Q: The target is glutathione peroxidase, from an enzyme family that reduces peroxides; the chain modelled may be one domain of it. Its sequence is: MTIYDYTATLENGETYSMEKYRGKVLVIVNTATKCGLAPQFEDLETIYETYHEKGLEVLGFPSNQFKQELSTSEEAGEACRLTYGVTFPMHEISKVNGDDANPIFSYLVKNTSGVLGSKIKWNFTKFLIDQEGNIVKRYAPKDSPKNMIEDINALLAKN
The starting binder, a 67-residue minibinder, is: EPAYLRAFSPAERRVIRRHMRELRRRFKDPDDLERFLERVIASPDLSDETRLLINAAQIVLLYGDED

Computed backbone of the complex, before any changes:
Amino acid sequence: MTIYDYTATLENGETYSMEKYRGKVLVIVNTATKCGLAPQFEDLETIYETYHEKGLEVLGFPSNQFKQELSTSEEAGEACRLTYGVTFPMHEISKVNGDDANPIFSYLVKNTSGVLGSKIKWNFTKFLIDQEGNIVKRYAPKDSPKNMIEDINALLAKN
Amino acid sequence: EPAYLRAFSPAERRVIRRHMRELRRRFKDPDDLERFLERVIASPDLSDETRLLINAAQIVLLYGDED
Repeated sequence: MTIYDYTATLENGETYSMEKYRGKVLVIVNTATKCGLAPQFEDLETIYETYHEKGLEVLGFPSNQFKQELSTSEEAGEACRLTYGVTFPMHEISKVNGDDANPIFSYLVKNTSGVLGSKIKWNFTKFLIDQEGNIVKRYAPKDSPKNMIEDINALLAKN
Repeated sequence: EPAYLRAFSPAERRVIRRHMRELRRRFKDPDDLERFLERVIASPDLSDETRLLINAAQIVLLYGDED
């Protein structure tokens, strides 16, 4: 199984196959708009704007599992756009831990090298995935998205 | 204001700072604070006061005694 075997559901309810991102570098992040770390949305947007045309996607997955999100997927997506200028795809609200977790996050947690079985600890956990679907690195909530830039550049240099 | 407070209104910042001071006094061991936070997250309480307490606890855990 790879990340491309999963489906994702946008904030508007539209479902799509992750296969569409084959060949792209992916940043996958769990988010919350009422969280003290929410300013990281701005750095993620800067990464998206800088690298999108070079083959990078940023995918935001809101969760209320830490009680820091709004009630509906539409409200969460709107808050990201209005408050933080987010233009990368935001998805439906889902859980990131437990039996009912979004399968994408269950996969990422289970398959992160050196961190097997380590659940999501807080909002703004970031995963970097290479052009072939390999999970390259997991970044902790307090790690600024700027810490990903060197690794992103290295991956995109292979294009 | 620190980056982790910019997301909050002035009223919310006052509540968060009060909780941060109280949590720093009560929990000298970060592991004890983390266990406390896990219990609060697991509760059914969805109030704004609980949301702000959770933010304050995470700020203390992430940044320690940083002012």
What does the site look like, and where do the results come from?

A: The structures and the binding outcomes discussed here are all computed, not measured. The site is mostly loops, and rich in lysine: Lys34, Lys67, Lys119, Lys121 and Lys142 on the target. Among them lie the target's nonpolar and aromatic residues, including Leu37, Pro39, Phe66 and Trp122. In the starting binder, backbone groups of Val40, Ile41, Ser43 and Asp45 hydrogen-bond to the target's Lys67, while Ile54 and Gln58 on helix 3 lie against its Trp122.

Q: Take the V40A, N55Q, Q58A mutant. Val40, on helix 2, bonds through its backbone to the target's Lys67. On helix 3, Asn55 hydrogen-bonds to the backbone of target Lys34 and Gly36 and to Gln68, and Gln58 rests on Trp122. How do these changes affect affinity for the target?

A: Together they probably lower it, so the parent sequence stays as it is. The modelled binder shifts to a different pose, where Gln55 only grazes the target's Phe66, Lys121 and Trp122, and Ala40 and Ala58 hold nothing reliably. The smaller alanines may offer too little surface, but this mutant can't separate the three changes.

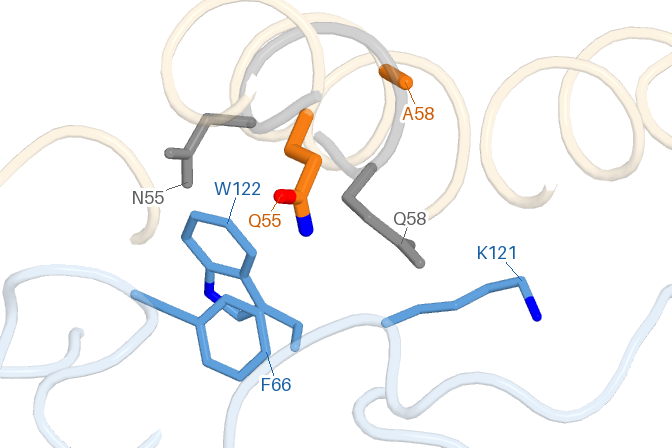
N55Q and Q58A near target residues Phe66, Lys121 and Trp122, with the old side chains gray, the new ones orange, the target's residues blue, and the old binder laid onto the new pose. These views use one predicted model apiece and draw its polar contacts as dashes; some don't hold up in repeat predictions, and the text doesn't count them.

Q: Next, V40N, S43E and I54F. Val40 has its backbone bond to the target's Lys67; Ser43, in the loop after helix 2, bonds to that lysine through both backbone and side chain; Ile54 sits against Lys67 and Trp122. Would you tell me whether this mutant binds more tightly or more loosely than the parent sequence?

A: More loosely, by prediction, so none of it is kept. Phe54 still covers the target's Lys67 and Trp122, but Asn40 has only slight contact with Lys67, and Glu43 keeps just the backbone bond. Elsewhere, the binder's Glu38 gains a salt bridge to the target's Lys119, while Asp45 loses its backbone bond to Lys67. With gains and losses mixed, the contacts don't clearly explain the result.

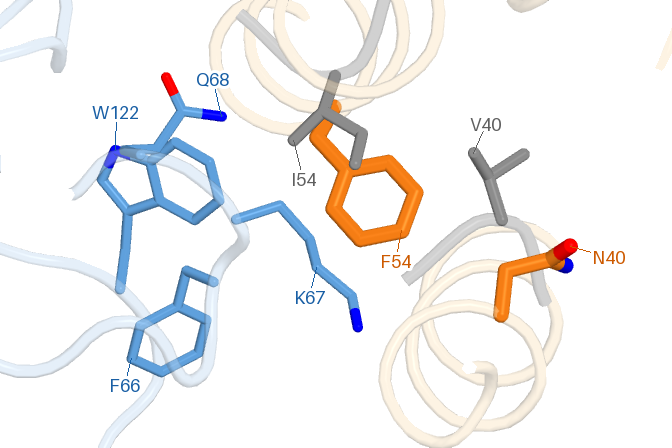
V40N and I54F near target residues Phe66, Lys67, Gln68 and Trp122.

Q: Now a single change, E38D. Glu38 is on helix 2 and has no lasting contact with the target in the parent sequence. Does E38D turn this binder into a better or a worse one?

A: A much worse one, according to the predictions, and the parent sequence stands. The model finds no trustworthy placement for the mutant. Aspartate keeps the charge on a shorter side chain, but since Glu38 touches nothing steadily here, the contacts don't explain so large a drop.

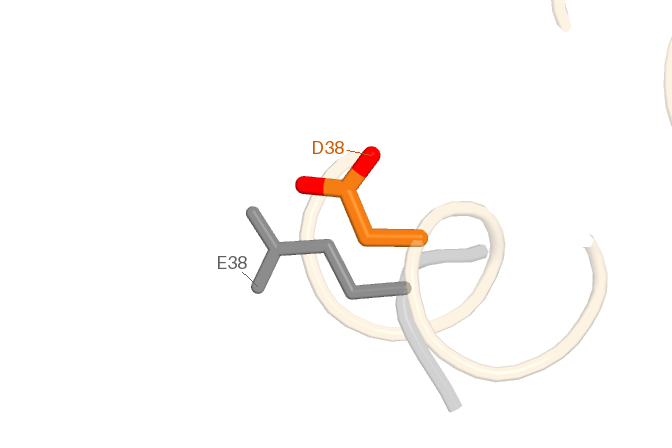
E38D, with the mutant laid onto the earlier design's pose and no target residue close enough to be drawn.

Q: N55Q, on its own this time. Asn55 reaches the backbone of target Lys34 and Gly36, and also Gln68. Does the change help or hurt?

A: It helps, the model predicts, and N55Q joins the parent sequence. Gln55 keeps the hydrogen bond to the target's Gly36 backbone but not the other two. Meanwhile the binder's Ala7 comes to rest on the target's Pro39, Glu38 forms a salt bridge with Lys119, and the binder's Leu62 leaves the target's Leu37. Perhaps the longer amide lets the binder settle into a better overall fit.

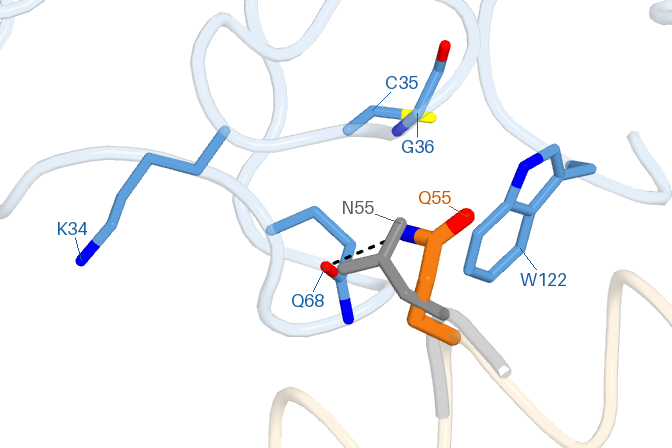
N55Q near target residues Lys34, Cys35, Gly36, Gln68 and Trp122.

Q: From that new parent sequence, consider A7S, E34L and D45N. Ala7, in the first loop, touches the target's Pro39; Glu34, on helix 2, forms a salt bridge with Lys121; Asp45, in the loop before helix 3, bonds through its backbone to Lys67. How do they change affinity?

A: They probably lower it a great deal, and the parent sequence is unchanged. No dependable pose emerges, so there are no new contacts to read. Two of the changes remove negative charge facing a lysine-rich surface, which plausibly hurts, though the share of each is unknown.

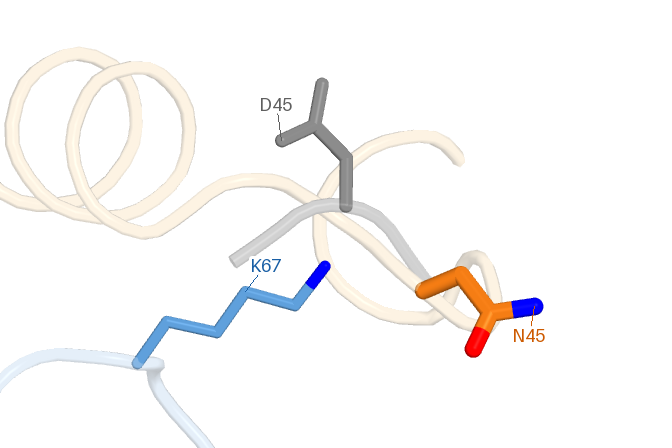
D45N near the target's Lys67, with the mutant laid onto the earlier design's pose.

Q: E38W, I41Y and Q58W bring in three aromatics. Glu38 is paired with the target's Lys119; Ile41 covers Phe66 and bonds through its backbone to Lys67; Gln58 lies on Trp122. Is this mutant a tighter or a looser binder than the parent sequence?

A: Neither; it is predicted to bind about as well, so the parent sequence stays. Trp38 now covers the target's Phe66 and Lys119, Tyr41 keeps Phe66 but loses the backbone bond to Lys67, and Trp58 touches Lys121 and Trp122. The added aromatic contact may offset the lost salt bridge.

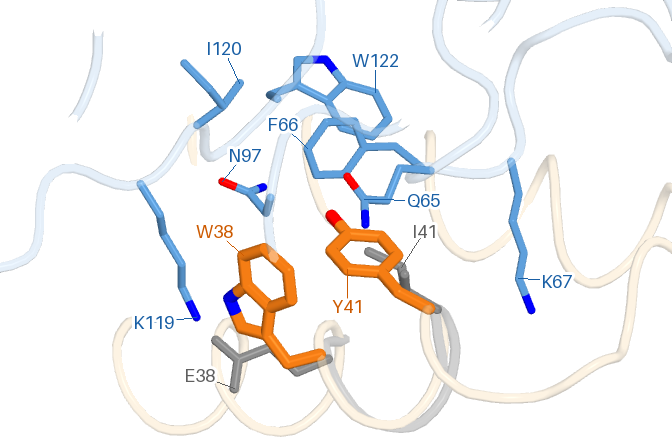
E38W and I41Y near target residues including Phe66, Lys67, Lys119 and Trp122.

Q: What about L46Q, R51Q and I54H? Leu46, in the loop, lies against the target's Lys67. Arg51, on helix 3, runs alongside Lys34 despite their matching charges, and its backbone bonds to Gln68. Ile54 covers Lys67 and Trp122. A better binder or a worse one?

A: Far worse, on the computed ranking, and nothing is carried forward. The mutant has no pose worth interpreting. Two nonpolar side chains give way to polar ones, which probably weakens the contact with the target's Lys67 and Trp122, but the three changes can't be told apart.

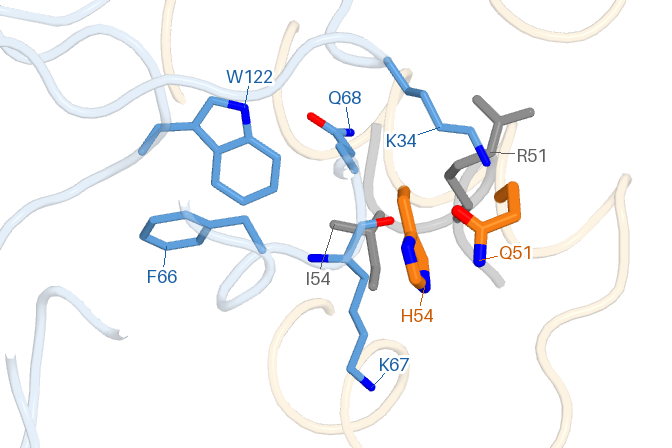
R51Q and I54H near target residues Lys34, Phe66, Lys67, Gln68 and Trp122.

Q: Y4F, D48K and Q58L, then. Tyr4, near the start of the binder, brushes the target's Gly36; Asp48, on helix 3, lightly touches Lys34; Gln58 rests on Trp122. Do they help or hurt?

A: They hurt badly, by prediction, and the parent sequence remains. The modelled position is too uncertain to give contacts. Lys48 would place a positive charge near the target's Lys34, so repulsion is one likely contributor.

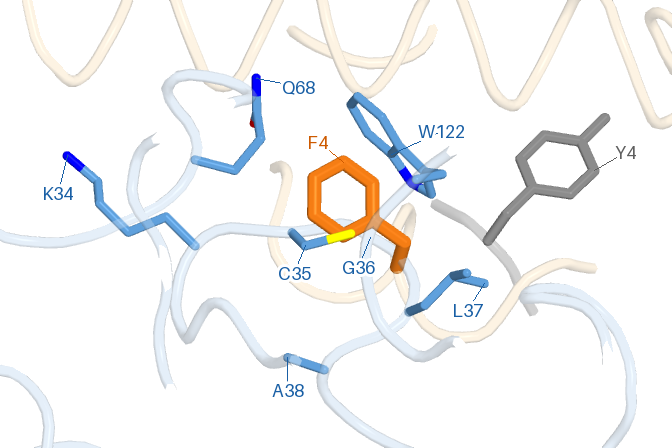
Y4F near target residues including Lys34, Cys35, Gly36 and Leu37, with the mutant laid onto the earlier design's pose.

Q: How do E34W, E38L and Q55P change affinity? Glu34 and Glu38 form salt bridges with the target's Lys121 and Lys119, and Gln55 hydrogen-bonds to the Gly36 backbone.

A: They probably lower it sharply, so the parent sequence holds. Again the model can't place the binder with any certainty. Proline tends to disrupt a helix, and position 55 is within helix 3; the loss of two negative charges may add to the damage.

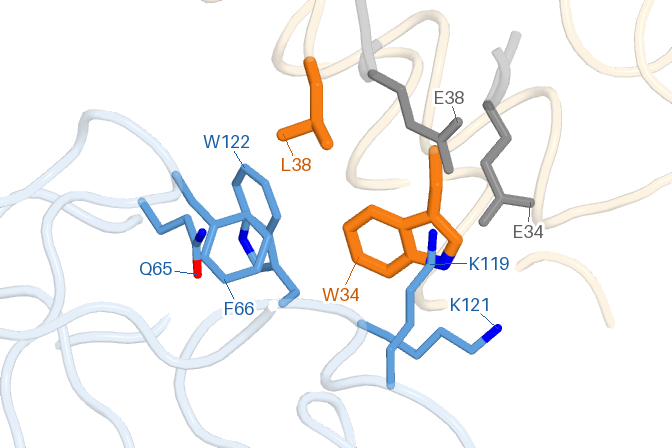
E34W and E38L near target residues Gln65, Phe66, Lys119, Lys121 and Trp122.

Q: And I41M, Q55N and Q58G? Ile41 covers the target's Phe66 and bonds through its backbone to Lys67, Gln55 holds the Gly36 backbone, and Gln58 touches Trp122. Tighter or looser than the parent sequence?

A: Much looser, the predictions say, and the changes are dropped. The pose is unreliable. Asn55 is what the starting binder has, so it is unlikely to cause the collapse alone. Glycine leaves no side chain to meet the target's Trp122 and makes a helix more flexible, which makes it a plausible suspect.

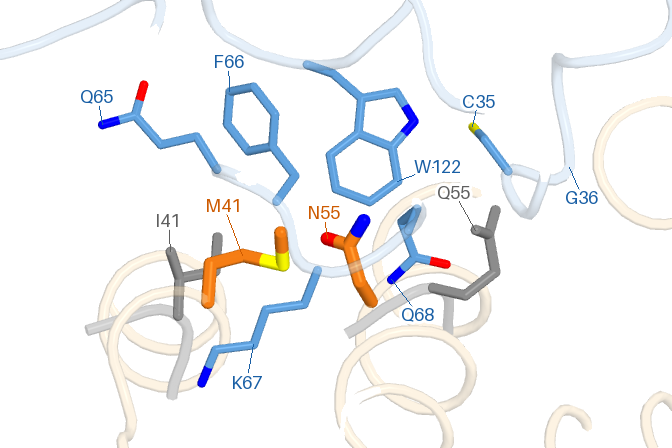
I41M and Q55N near target residues including Gly36, Phe66, Lys67 and Trp122, with the mutant laid onto the earlier design's pose.

Q: Try Q58A alone, then. Gln58 lies against the target's Trp122. Does the change make a better or a worse binder?

A: A far worse one, as modelled, and Gln58 stays. The binder takes up a different pose, and Ala58 has no reliable contact with the target. Losing most of the side chain that meets Trp122 is the likely reason in this background.

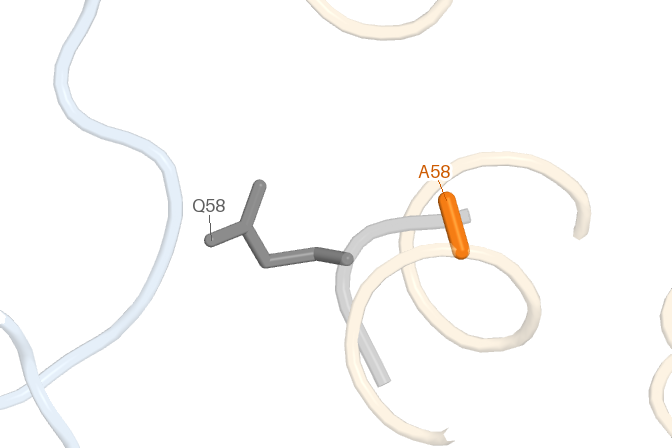
Q58A, with the old binder laid onto the new pose and no target residue close enough to be drawn.

Q: R51Q, I54Y and Q55K: Arg51 lies along the target's Lys34 with a backbone bond to Gln68, Ile54 covers Lys67 and Trp122, and Gln55 bonds to the Gly36 backbone. Help or hurt?

A: Hurt, and heavily, by prediction; the parent sequence is kept. No believable pose comes out. Lys55 would add positive charge close to the target's Lys34, which may repel, but the changes arrive together and none can be blamed alone.

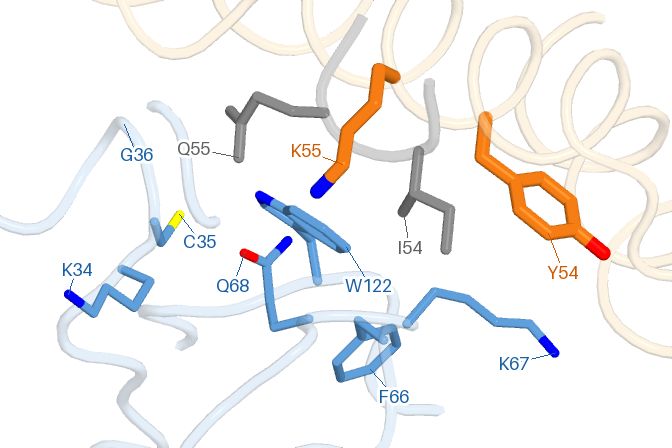
I54Y and Q55K near target residues including Lys34, Gly36, Lys67 and Trp122.

Q: E38D again, now that Glu38 has a salt bridge with the target's Lys119. How does it change affinity?

A: It probably lowers it greatly, so Glu38 stays. The mutant has no dependable pose. The shorter aspartate may reach Lys119 less well, but the same change also fails in the starting binder, where that salt bridge is absent, so this can't be the whole story.

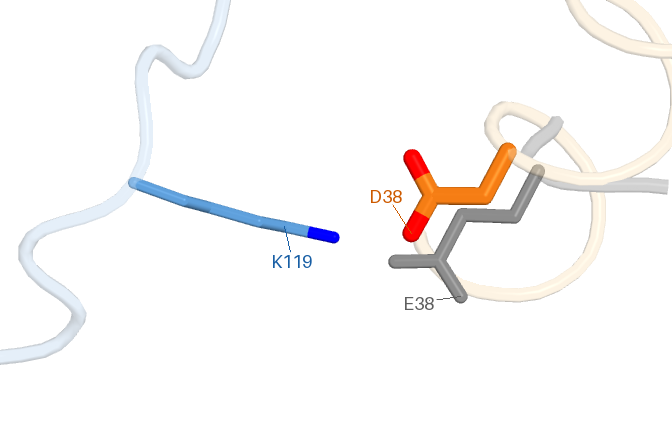
E38D near the target's Lys119, with the mutant laid onto the earlier design's pose.

Q: A3E, Y4V and E38Y? Ala3 and Tyr4 make slight contact with the target's Gly36, and Glu38 pairs with Lys119. Is the mutant a tighter or a looser binder?

A: Far looser, in the computed ranking, and the parent sequence is untouched. Its placement is unclear. Tyr38 gives up the negative charge facing the target's Lys119, a possible cause, though the other two changes may matter as much.

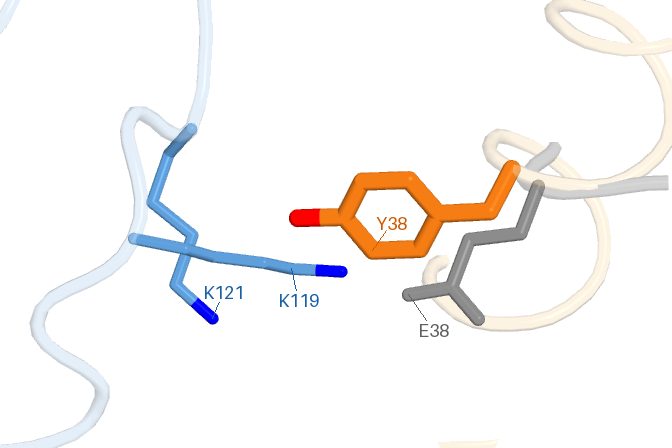
E38Y near target residues Lys119 and Lys121, with the mutant laid onto the earlier design's pose.

Q: A7N by itself: Ala7 sits on the target's Pro39. Better or worse?

A: Much worse, the model suggests, so Ala7 remains. No firm pose is found. Asparagine is larger and polar, probably a poor match for a spot where a small nonpolar side chain meets proline.

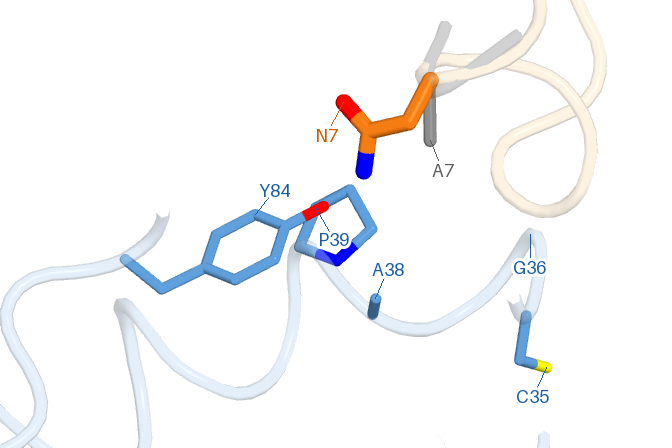
A7N near target residues including Gly36, Pro39 and Tyr84, with the mutant laid onto the earlier design's pose.

Q: V40A, L46D and Q58A together: Val40 bonds through its backbone to the target's Lys67, Leu46 lies against the same lysine, and Gln58 rests on Trp122. Do they help or hurt?

A: They help, by prediction, and all three join the parent sequence. Ala40 keeps the backbone bond, Asp46 forms a salt bridge with the target's Lys67, and Ala58 and Leu62 both touch Trp122; Ser43 loses its side-chain bond to Lys67. The opposite charge at 46 is the likely key: this sequence differs from the first mutant, V40A, N55Q, Q58A, only by L46D, and that one ranks below the starting binder.

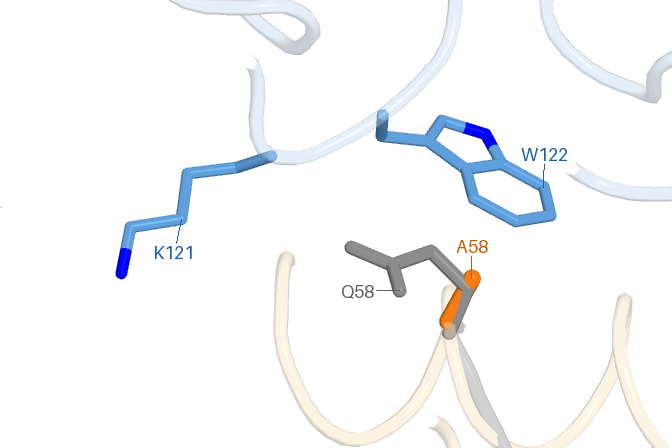
Q58A near target residues Lys121 and Trp122.

Q: Which design is best overall, then?

A: This last one, carrying V40A, L46D, N55Q and Q58A. It is predicted to bind far better than the starting binder, with a confident modelled interface. Its sequence is: EPAYLRAFSPAERRVIRRHMRELRRRFKDPDDLERFLERAIASPDDSDETRLLIQAAAIVLLYGDED

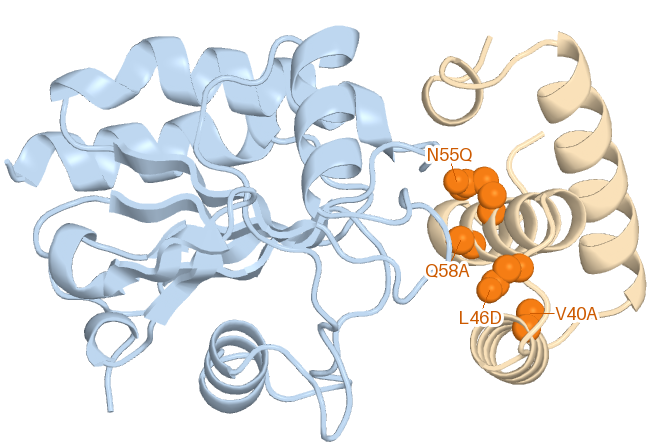
The whole final complex, with the target pale blue, the binder pale orange, and the side chains that differ from the start as orange spheres.

Q: What does this target want from a binder?

A: The predictions favor negative charge facing its lysines. The binder's Asp46 pairs with the target's Lys67, Glu34 with Lys121 and Glu38 with Lys119. Position 38 is sensitive: aspartate fails alone twice, while tryptophan is tolerated alongside other aromatics.

They also favor nonpolar cover. Ile41 suits the target's Phe66, and Ile54 suits Lys67 and Trp122; the Phe, His and Tyr mutants at 54 all rank lower, though always with other changes. Ala7 should stay small and nonpolar against Pro39. At 55, glutamine beats asparagine in the one direct test, holding the target's Gly36 backbone.

Position 58 depends on its surroundings: alanine fails alone but works with Asp46 and Ala40 in place. The backbone bonds to the target's Lys67 from 40, 41, 43 and 45 are worth preserving.

What to avoid, more tentatively, is extra positive charge near the target's Lys34, proline or glycine within helix 3, and loss of the acidic residues on helix 2. Those warnings come from combined changes, so each is a reasonable suspicion, not an isolated effect.